# Two helices on an arginine-rich face: a minibinder for a LysR-family regulator

The target was a LysR family transcriptional regulator from Pseudomonadota, one of a large family of bacterial proteins that bind DNA and control genes. Here is the sequence we worked with, which may be one domain of the protein.

Target sequence: MDHLAAIRAFQRIVETRSFTKAAAHLGTPRSTLSKALRDLEEHLGTKLLQRTTRSVALTMEGAEYYRRVNRLVSRLDETEAALRDMGAAAKGRLRIDVHSSLANFVLIPALSEFKARYPGIQLALGINDRPVNLIEEGVDCVIRAGELADSSLIAKTIYKDRLVTCASPDYLARAGIPTSPADLEEHHQLVGYFSAATGEVWPLRFRARSEESRISRFDIAANDSAGLVGMLVAGLGVGQTHASVVAQFLTSGALVPVLEEQTSATIPISLIFPPTKRLNARVRVFVDWIVERLSQG

The binder was a minibinder of 74 residues, mostly two helices joined by an acidic stretch.

Starting design: GRRRRDDDEFLFNKFFEFLYELDILQEIFEKLLRRADDDDDDDDEFSRALRELYYEFDDFFDEALKEFVRRFLR

Folding the sequences together gives this model.
Amino acid sequence: MDHLAAIRAFQRIVETRSFTKAAAHLGTPRSTLSKALRDLEEHLGTKLLQRTTRSVALTMEGAEYYRRVNRLVSRLDETEAALRDMGAAAKGRLRIDVHSSLANFVLIPALSEFKARYPGIQLALGINDRPVNLIEEGVDCVIRAGELADSSLIAKTIYKDRLVTCASPDYLARAGIPTSPADLEEHHQLVGYFSAATGEVWPLRFRARSEESRISRFDIAANDSAGLVGMLVAGLGVGQTHASVVAQFLTSGALVPVLEEQTSATIPISLIFPPTKRLNARVRVFVDWIVERLSQG
Amino acid sequence: GRRRRDDDEFLFNKFFEFLYELDILQEIFEKLLRRADDDDDDDDEFSRALRELYYEFDDFFDEALKEFVRRFLR
């Protein structure tokens, strides 16, 4: 006896409240359906349906079994669908939310490569630094930089990026090259970043010879990490961001690193998703591609 | 033959029963996590350990489901 087929027969009988209708839906003789149910009940050692003269009704055991097999069979159906996606090119809608500097300066410039590799994926990027309600907005997962405070979500580090302090050559020509964090704080224009969610300023962080220092003052600031990079490139002062998002500007010379020996921290880039959500193949291939891109920089 | 069919049906049924028991365990985990989340201190060591164990269990369950599908439902 195909145990799963017997379970599907049981489900259909419950849903239609009729052996005859269930048999029609399954394309199976009614006698075959009745036998499948009896065999299932015998295997379980309990009756799932009460047989009255006028209706089909669940026993107490049948109601619990129905609820549980619906849950399990649904998960099997989802697993089978996911495996079919992996057995063919990954395809379907993929909704990812990504912090703005990573999206704009690392991912978007390379997206033509991703689309060529996975032409069946309909990719929709939400680009912002503010919190997002994953369920309400239909987001498959979120990618963020920095330490994360929200413990109600899964945060899995996918890459550790280095911190860089930098400014444009034009700014440095006007203001000089800072020689220390103290020199920076006293004599330079500071480009800051603050949380879009809380308004909290993220300090510039330095470490030298076991001494740590932080600078919370700013002369101009953004609550968007791509905006922060734009301010730095425009020559508005000295600031900190992570190396992967400014790699092209460091290579071209649009930005110049400063205080390198005092800038030694790393910043995690993390994948965030609800504890009850499973990662599908589309999320997996996109995350793998992101890690590949970050490792190249 | 019929002996091979009986062996395949037996394995199918035992593997499906195994998946059924994993679903029961997962539901128990989910209830325990909801009770822990109702506590004022979500960050205590027990609650974090329970969440980590749940995620390891869920990963195992996912792999078992994949193996069942590959073996019996392709």

Everything I'll say about structure or binding was computed; none of it was observed at the bench.

In the starting model, both binder helices lay against helical parts of the target. The target offered a greasy strip, with L4, I7, L72, L76 and L83, flanked by arginines: R67, R68, R71 and R75. Binder helix 1 put F12, F16, L19 and Y20 on the greasy side and D23, E27 and E30 near the arginines. Binder helix 2 added F61, L65, F68 and V69, with D58 and D62 paired to R75. A smaller contact came from Y55, which reached the target's I154. Each variant below was compared with the working design, meaning the best one so far.

1. The first variant carried two substitutions, Y20→V in helix 1 and D62→W in helix 2. Y20 had packed against the target's Y65, R68, V69 and L72, while D62 had formed a salt bridge with R75. For this variant, binding to the target probably deteriorated, and by a large margin, so the working design stayed as it was. The model gave no trustworthy placement of the binder, so there were no new contacts to read. Valine is smaller than tyrosine and tryptophan has no charge to offer an arginine, so either change could plausibly have hurt. Made together, they can't be told apart.

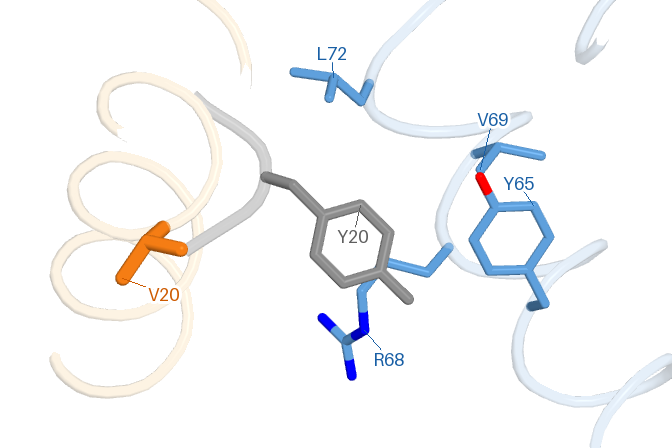
Close-up of Y20→V laid onto the earlier design's pose, with the old side chain in gray, the new one in orange and target residues Y65, R68, V69 and L72 in blue. The close-ups each come from a single predicted structure, whose polar contacts are dashed; the text counts only contacts that most of the models share.

2. Next came a single substitution in the middle of helix 2, L65→E. L65 had nestled against R75, L76 and T79 of the target. Put simply, L65→E was predicted to make this binder stick to the target less tightly, a plain loss, and it was not kept. The new E65 did form salt bridges with R75 and R278, and it still touched L76. But D58 and D62 both lost their salt bridges with R75, and Y20 lost its contact with L72. The likely reason is that a charged side chain suited this partly greasy spot poorly, and its new pairing came at the expense of older ones.

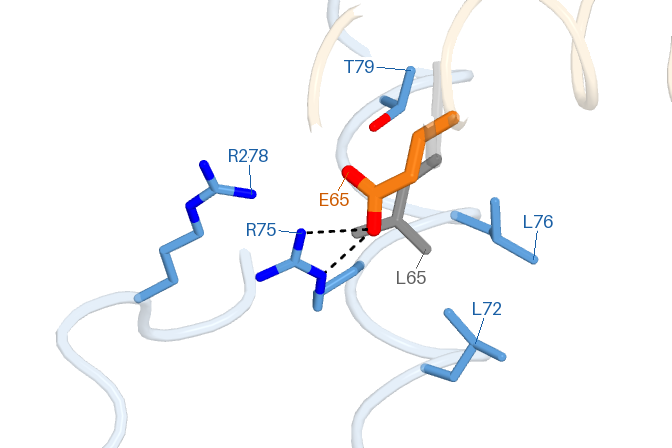
Close-up of L65→E with target residues L72, R75, L76, T79 and R278.

3. The third variant changed L73→I, near the end of helix 2, where the leucine had packed against the target's L4. The predicted binding outcome for L73→I, with the working design as the point of comparison, was a wash, and L73 stayed. I73 made only slight contact with L4 and E80. Leucine and isoleucine are similar in size and equally greasy, which probably explains why so little changed.

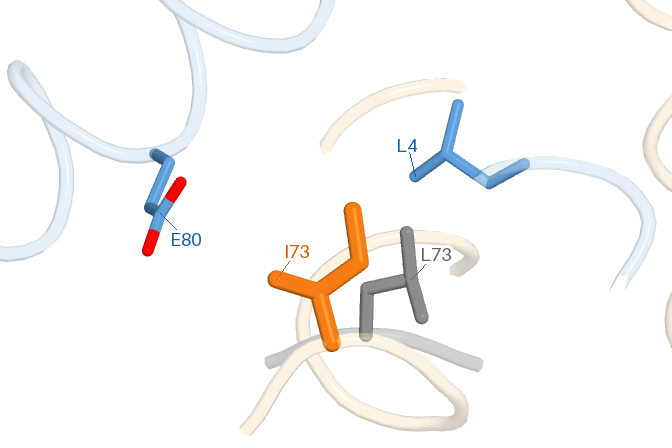
Close-up of L73→I with target residues L4 and E80.

4. We then came back to position 65, this time with L65→K. The leucine was still the one resting on R75, L76 and T79. Predicted binding of this binder to the target, given L65→K, dropped sharply, and the substitution was dropped too. K65 kept a contact with L76 but sat close to R75, and the whole pose shifted. N13 picked up a hydrogen bond to H3 along the way, which evidently did not make up for the damage. Two positive charges side by side repel, and that is the likeliest trouble here.

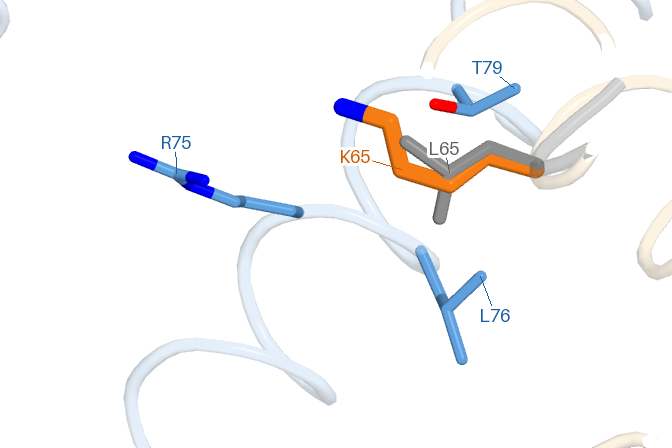
Close-up of L65→K, with the old binder laid onto the new pose and target residues R75, L76 and T79.

5. The next variant carried two substitutions in helix 1, E9→R and D23→L. E9 had made a hydrogen bond to the backbone of the target's M1. D23 had formed salt bridges with R68 and R71. Predicted binding strength for the E9→R and D23→L variant seemed higher than for the working design, a plain gain, so both substitutions were carried forward. R9 now packed against M1 and D2, L23 lay along R68, R71 and L72, and E27 added a salt bridge with R71. One reading is that R9 brought a positive charge near the acidic D2, while E27 and E30 still answered R71 without D23. How much each substitution contributed is unknown.

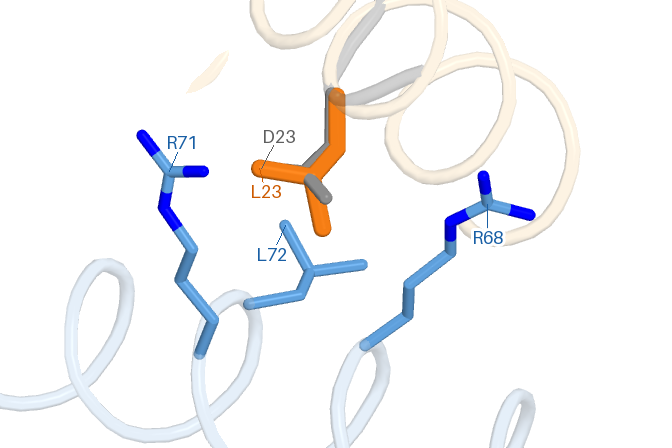
Close-up of D23→L, with the old binder laid onto the new pose and target residues R68, R71 and L72.

6. With R9 and L23 in place, the next substitution was R51→K, early in helix 2. R51 had no lasting contact with the target. For the R51→K variant, binding to the target probably persisted unchanged, and the arginine was retained. K51 just grazed S151. The swap kept the positive charge at a spot that was doing little, so a flat result is unsurprising.

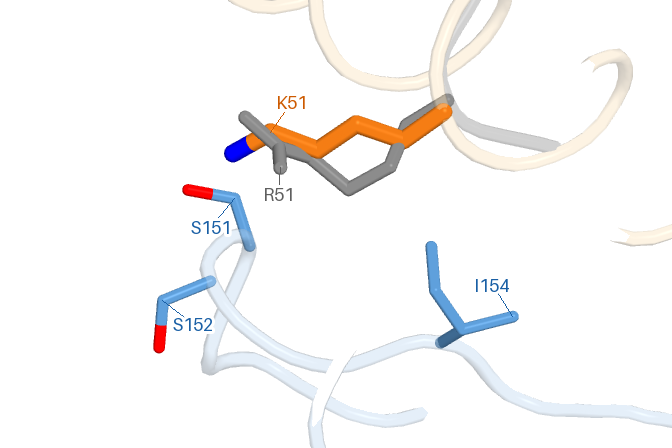
Close-up of R51→K, with the old binder laid onto the new pose and target residues S151, S152 and I154.

7. Two substitutions in helix 2 followed, F61→S and K66→W. F61 had packed against the target's R75, and K66 had rested on T79 and L83. Put simply, the pair was predicted to make this binder stick to the target far less tightly, and neither was kept. Again the model offered no reliable placement, so we can't say what S61 or W66 touched. Serine is small and polar where phenylalanine was large and aromatic, and tryptophan is bulky, so both are suspects. This variant alone can't separate them.

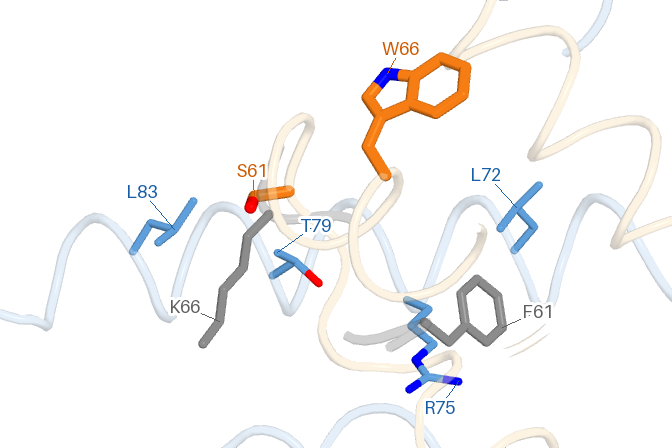
Close-up of K66→W and F61→S laid onto the earlier design's pose, with target residues L72, R75, T79 and L83.

8. Back in helix 1, the substitution was F12→K. F12 had packed against H3 and L4 of the target, a reasonable place for a greasy ring. The predicted binding outcome for F12→K, with the working design as the point of comparison, was a gain, a plain one, and K12 was carried forward. K12 formed a salt bridge with D2. Elsewhere, F68 now reached L4, L73 reached L76, and the backbone of D58 made a hydrogen bond to R75, while L23 let go of L72. The likely reason is the new pairing of opposite charges, with F68 taking over some of the greasy contact with L4.

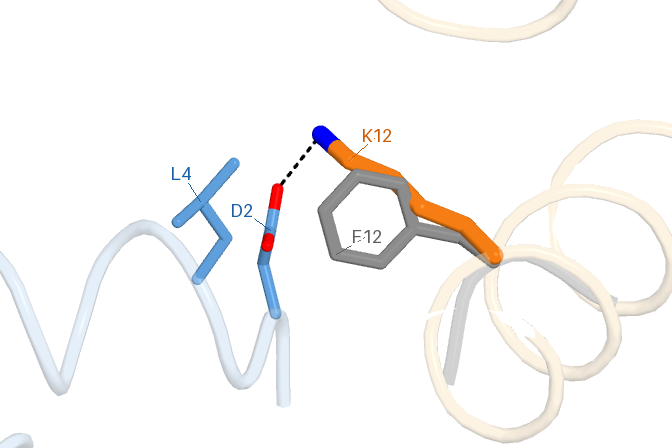
Close-up of F12→K, with the old binder laid onto the new pose and target residues D2 and L4.

9. The working design now held R9, K12 and L23. The next variant carried E17→D and K31→E, both in helix 1. E17 had hydrogen bonds to the target's H3 and H43, and K31 touched nothing steadily. Predicted binding of this binder to the target, given both substitutions, stayed level, and neither was adopted. D17 kept both hydrogen bonds and E31 stayed free of the target, though R9 lost its contact with D2. Aspartate is a shorter acid with the same charge, which probably let it do the same job.

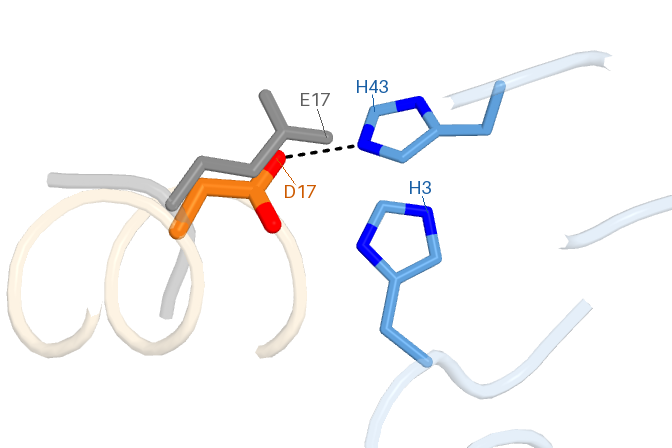
Close-up of E17→D with target residues H3 and H43.

10. Position 61 came up again, now alone, as F61→L. In the working design, F61 packed against both L72 and R75. Predicted binding strength for the F61→L variant seemed lower than for the working design, a plain loss, so the phenylalanine stayed. L61 held on to R75 but lost L72. L23 regained L72 and Q26 gained a hydrogen bond to R71, yet these did not rescue the result. Leucine is smaller and lacks the aromatic ring, so it probably filled this spot less well.

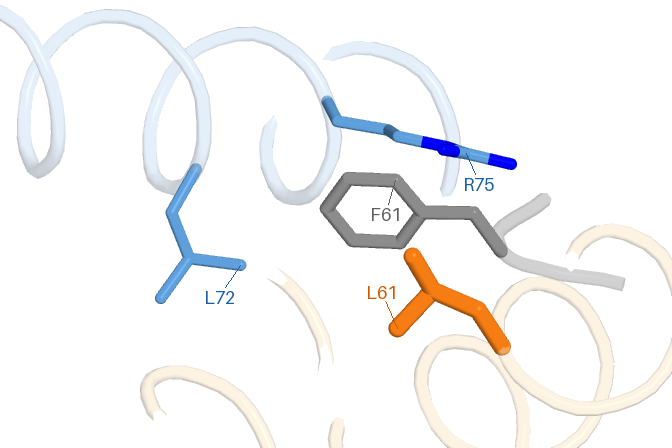
Close-up of F61→L with target residues L72 and R75.

11. The next substitution, R48→K, sat at the start of helix 2, where the arginine had no steady contact with the target. For the R48→K variant, binding to the target probably persisted unchanged, and R48 remained. K48 made no steady contact either. With the charge kept and no contact at stake, there was little to gain or lose.

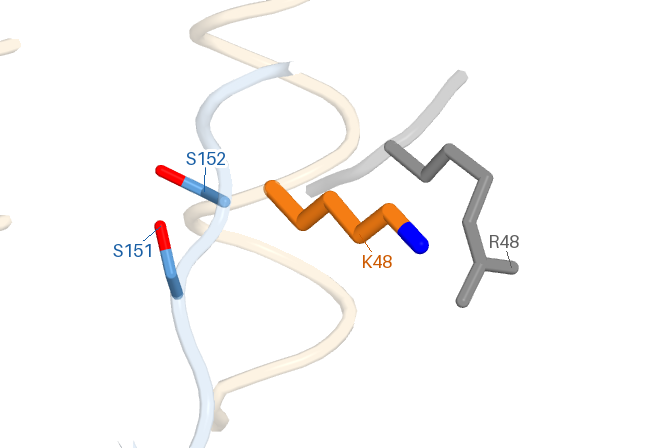
Close-up of R48→K with target residues S151 and S152.

12. Then came L11→E in helix 1, a greasy residue exchanged for an acid. L11 had no steady contact with the target. Put simply, L11→E was predicted to make this binder stick to the target just as before, and it was not carried forward. E11 touched nothing on the target. Even a large change in chemistry probably matters little to binding where the side chain doesn't meet the partner.

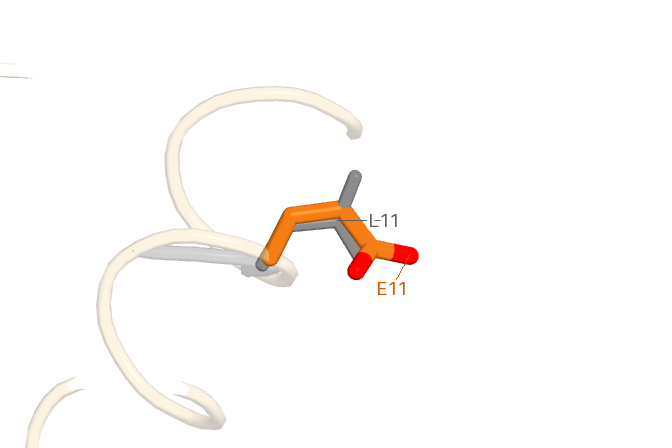
Close-up of L11→E, with the old binder laid onto the new pose and no target residue close enough to be drawn.

13. Y55→F removed a single hydroxyl group in helix 2. By this stage Y55 packed against the target's K156. The predicted binding outcome for Y55→F, with the working design as the point of comparison, was a wash, and the tyrosine stayed. F55 had no steady contact at all, so the touch on K156 was gone. That contact was probably worth little, lying at the edge of the interface.

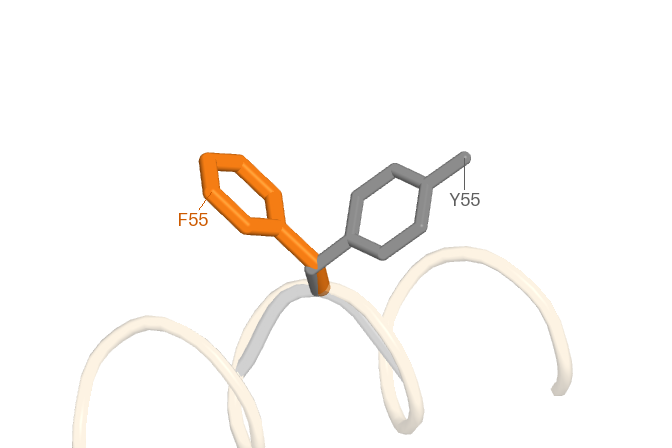
Close-up of Y55→F, with the old binder laid onto the new pose and no target residue close enough to be drawn.

14. E17→D returned, this time with L25→I, also in helix 1. E17 still had its hydrogen bonds to H3 and H43, and L25 had no steady contact with the target. Predicted binding of this binder to the target, given the two substitutions, stayed level, and the working design was left alone. D17 once more kept both hydrogen bonds and I25 touched nothing, while N13 lost its hydrogen bond to the backbone of M1. As before, an acid of either length seemed to serve at position 17.

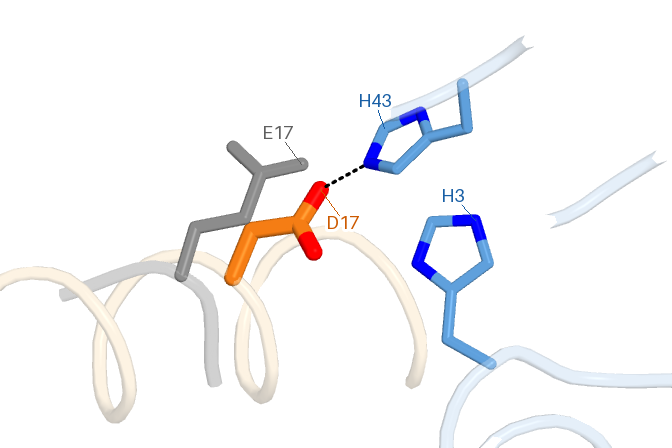
Close-up of E17→D with target residues H3 and H43.

15. The next variant paired D59→E with D62→S in helix 2. D59 had only brushed K156, whereas D62 held salt bridges with R75 and R284. Predicted binding strength for this variant seemed level with the working design, and neither substitution was taken up. E59 made no steady contact, S62 kept a hydrogen bond to R75, and L23 regained L72. Serine is small and polar, so it could still satisfy R75 in part, and D58 remained nearby as a second partner.

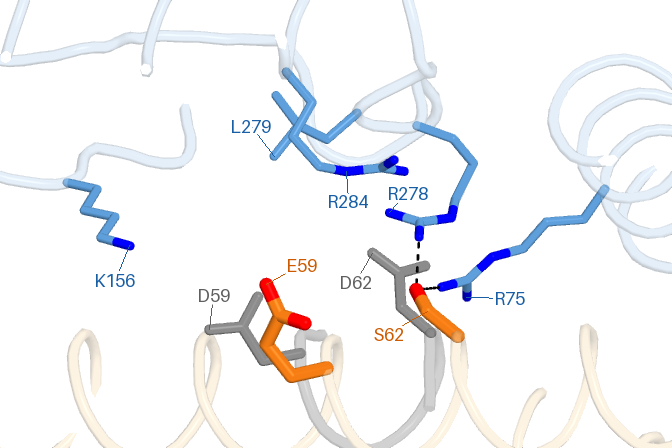
Close-up of D62→S and D59→E with target residues R75, K156, R278, L279 and R284.

16. R74→L changed the binder's last residue, in a loose tail after helix 2. R74 had no steady contact with the target. For the R74→L variant, binding to the target probably persisted unchanged, and the arginine stayed. This was despite new contacts: L74 packed against L83 and R84, L23 reached L72, and V69 reached L76. The contacts alone don't explain why these additions brought no predicted benefit.

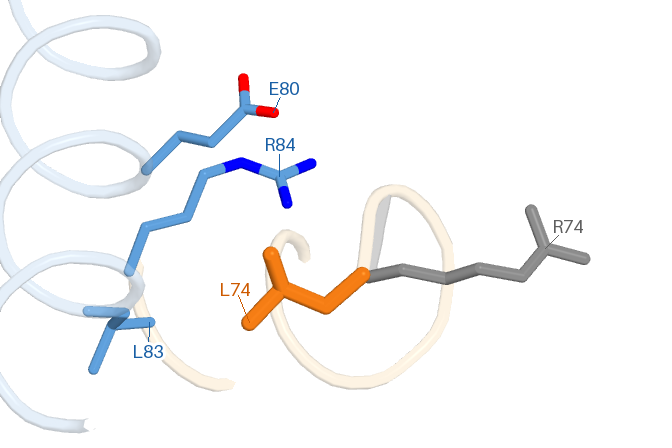
Close-up of R74→L with target residues E80, L83 and R84.

17. The last variant carried D37→L, toward the end of helix 1, where the aspartate had no steady contact with the target. Put simply, D37→L was predicted to make this binder stick to the target just as before, and it was not adopted. L37 now packed against S151 and S152. Those are small polar residues, which probably give a greasy side chain little to hold.

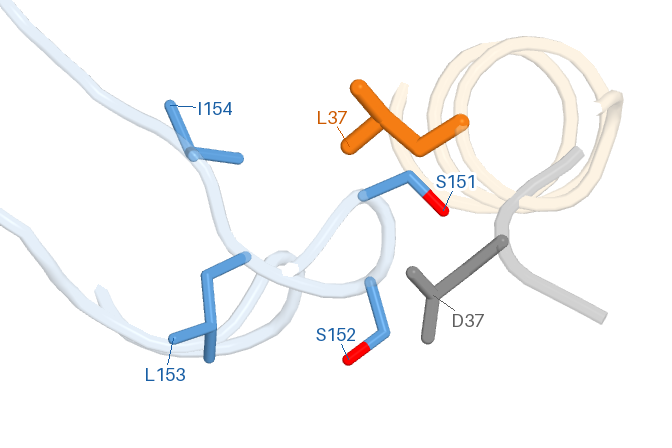
Close-up of D37→L with target residues S151, S152, L153 and I154.

So the best design overall was the start with three substitutions, E9→R, D23→L and F12→K. Its predicted binding was far stronger than that of the starting design, and its modelled interface was confident.

Final design: GRRRRDDDRFLKNKFFEFLYELLILQEIFEKLLRRADDDDDDDDEFSRALRELYYEFDDFFDEALKEFVRRFLR

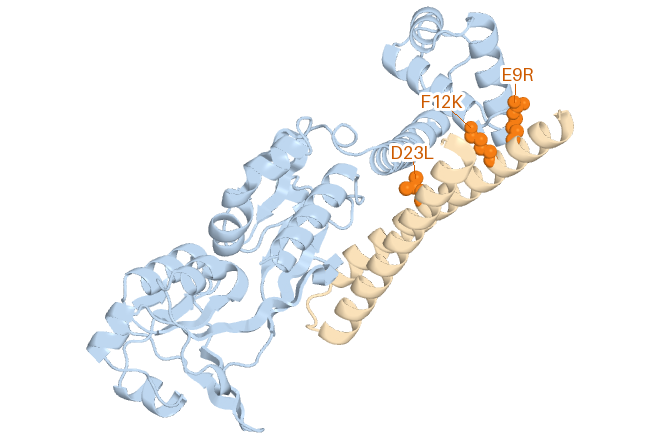
The whole final complex, with the target in pale blue, the binder in pale orange and the side chains that differ from the start as orange spheres.

What, then, does this target want from a binder? The predictions favor a greasy core with charges matched around it. In helix 2, position 65 called for leucine: glutamate and lysine both lost ground there, lysine more heavily. Position 61 favored phenylalanine over leucine. Position 73 accepted either leucine or isoleucine.

Near the target's D2, positive charge looked useful. K12 earned that lesson alone, while R9 arrived together with L23, so their shares remain open. Along the target's arginines, the final model kept acids at 27, 30, 58 and 62, though the first three were never varied. Position 62 seemed to tolerate serine, at least alongside D59→E. Position 17 did equally well with glutamate or aspartate, each time in company with another change.

The clearest thing to avoid is a positive charge at 65, facing R75. It also seems wise not to shrink F61. The heavy losses with Y20→V plus D62→W, and with F61→S plus K66→W, advise caution at those four positions without naming a culprit. Finally, positions 11, 37, 48, 51, 55 and 74 barely moved the predictions, so they look like poor places to seek tighter binding, at least with the substitutions seen here.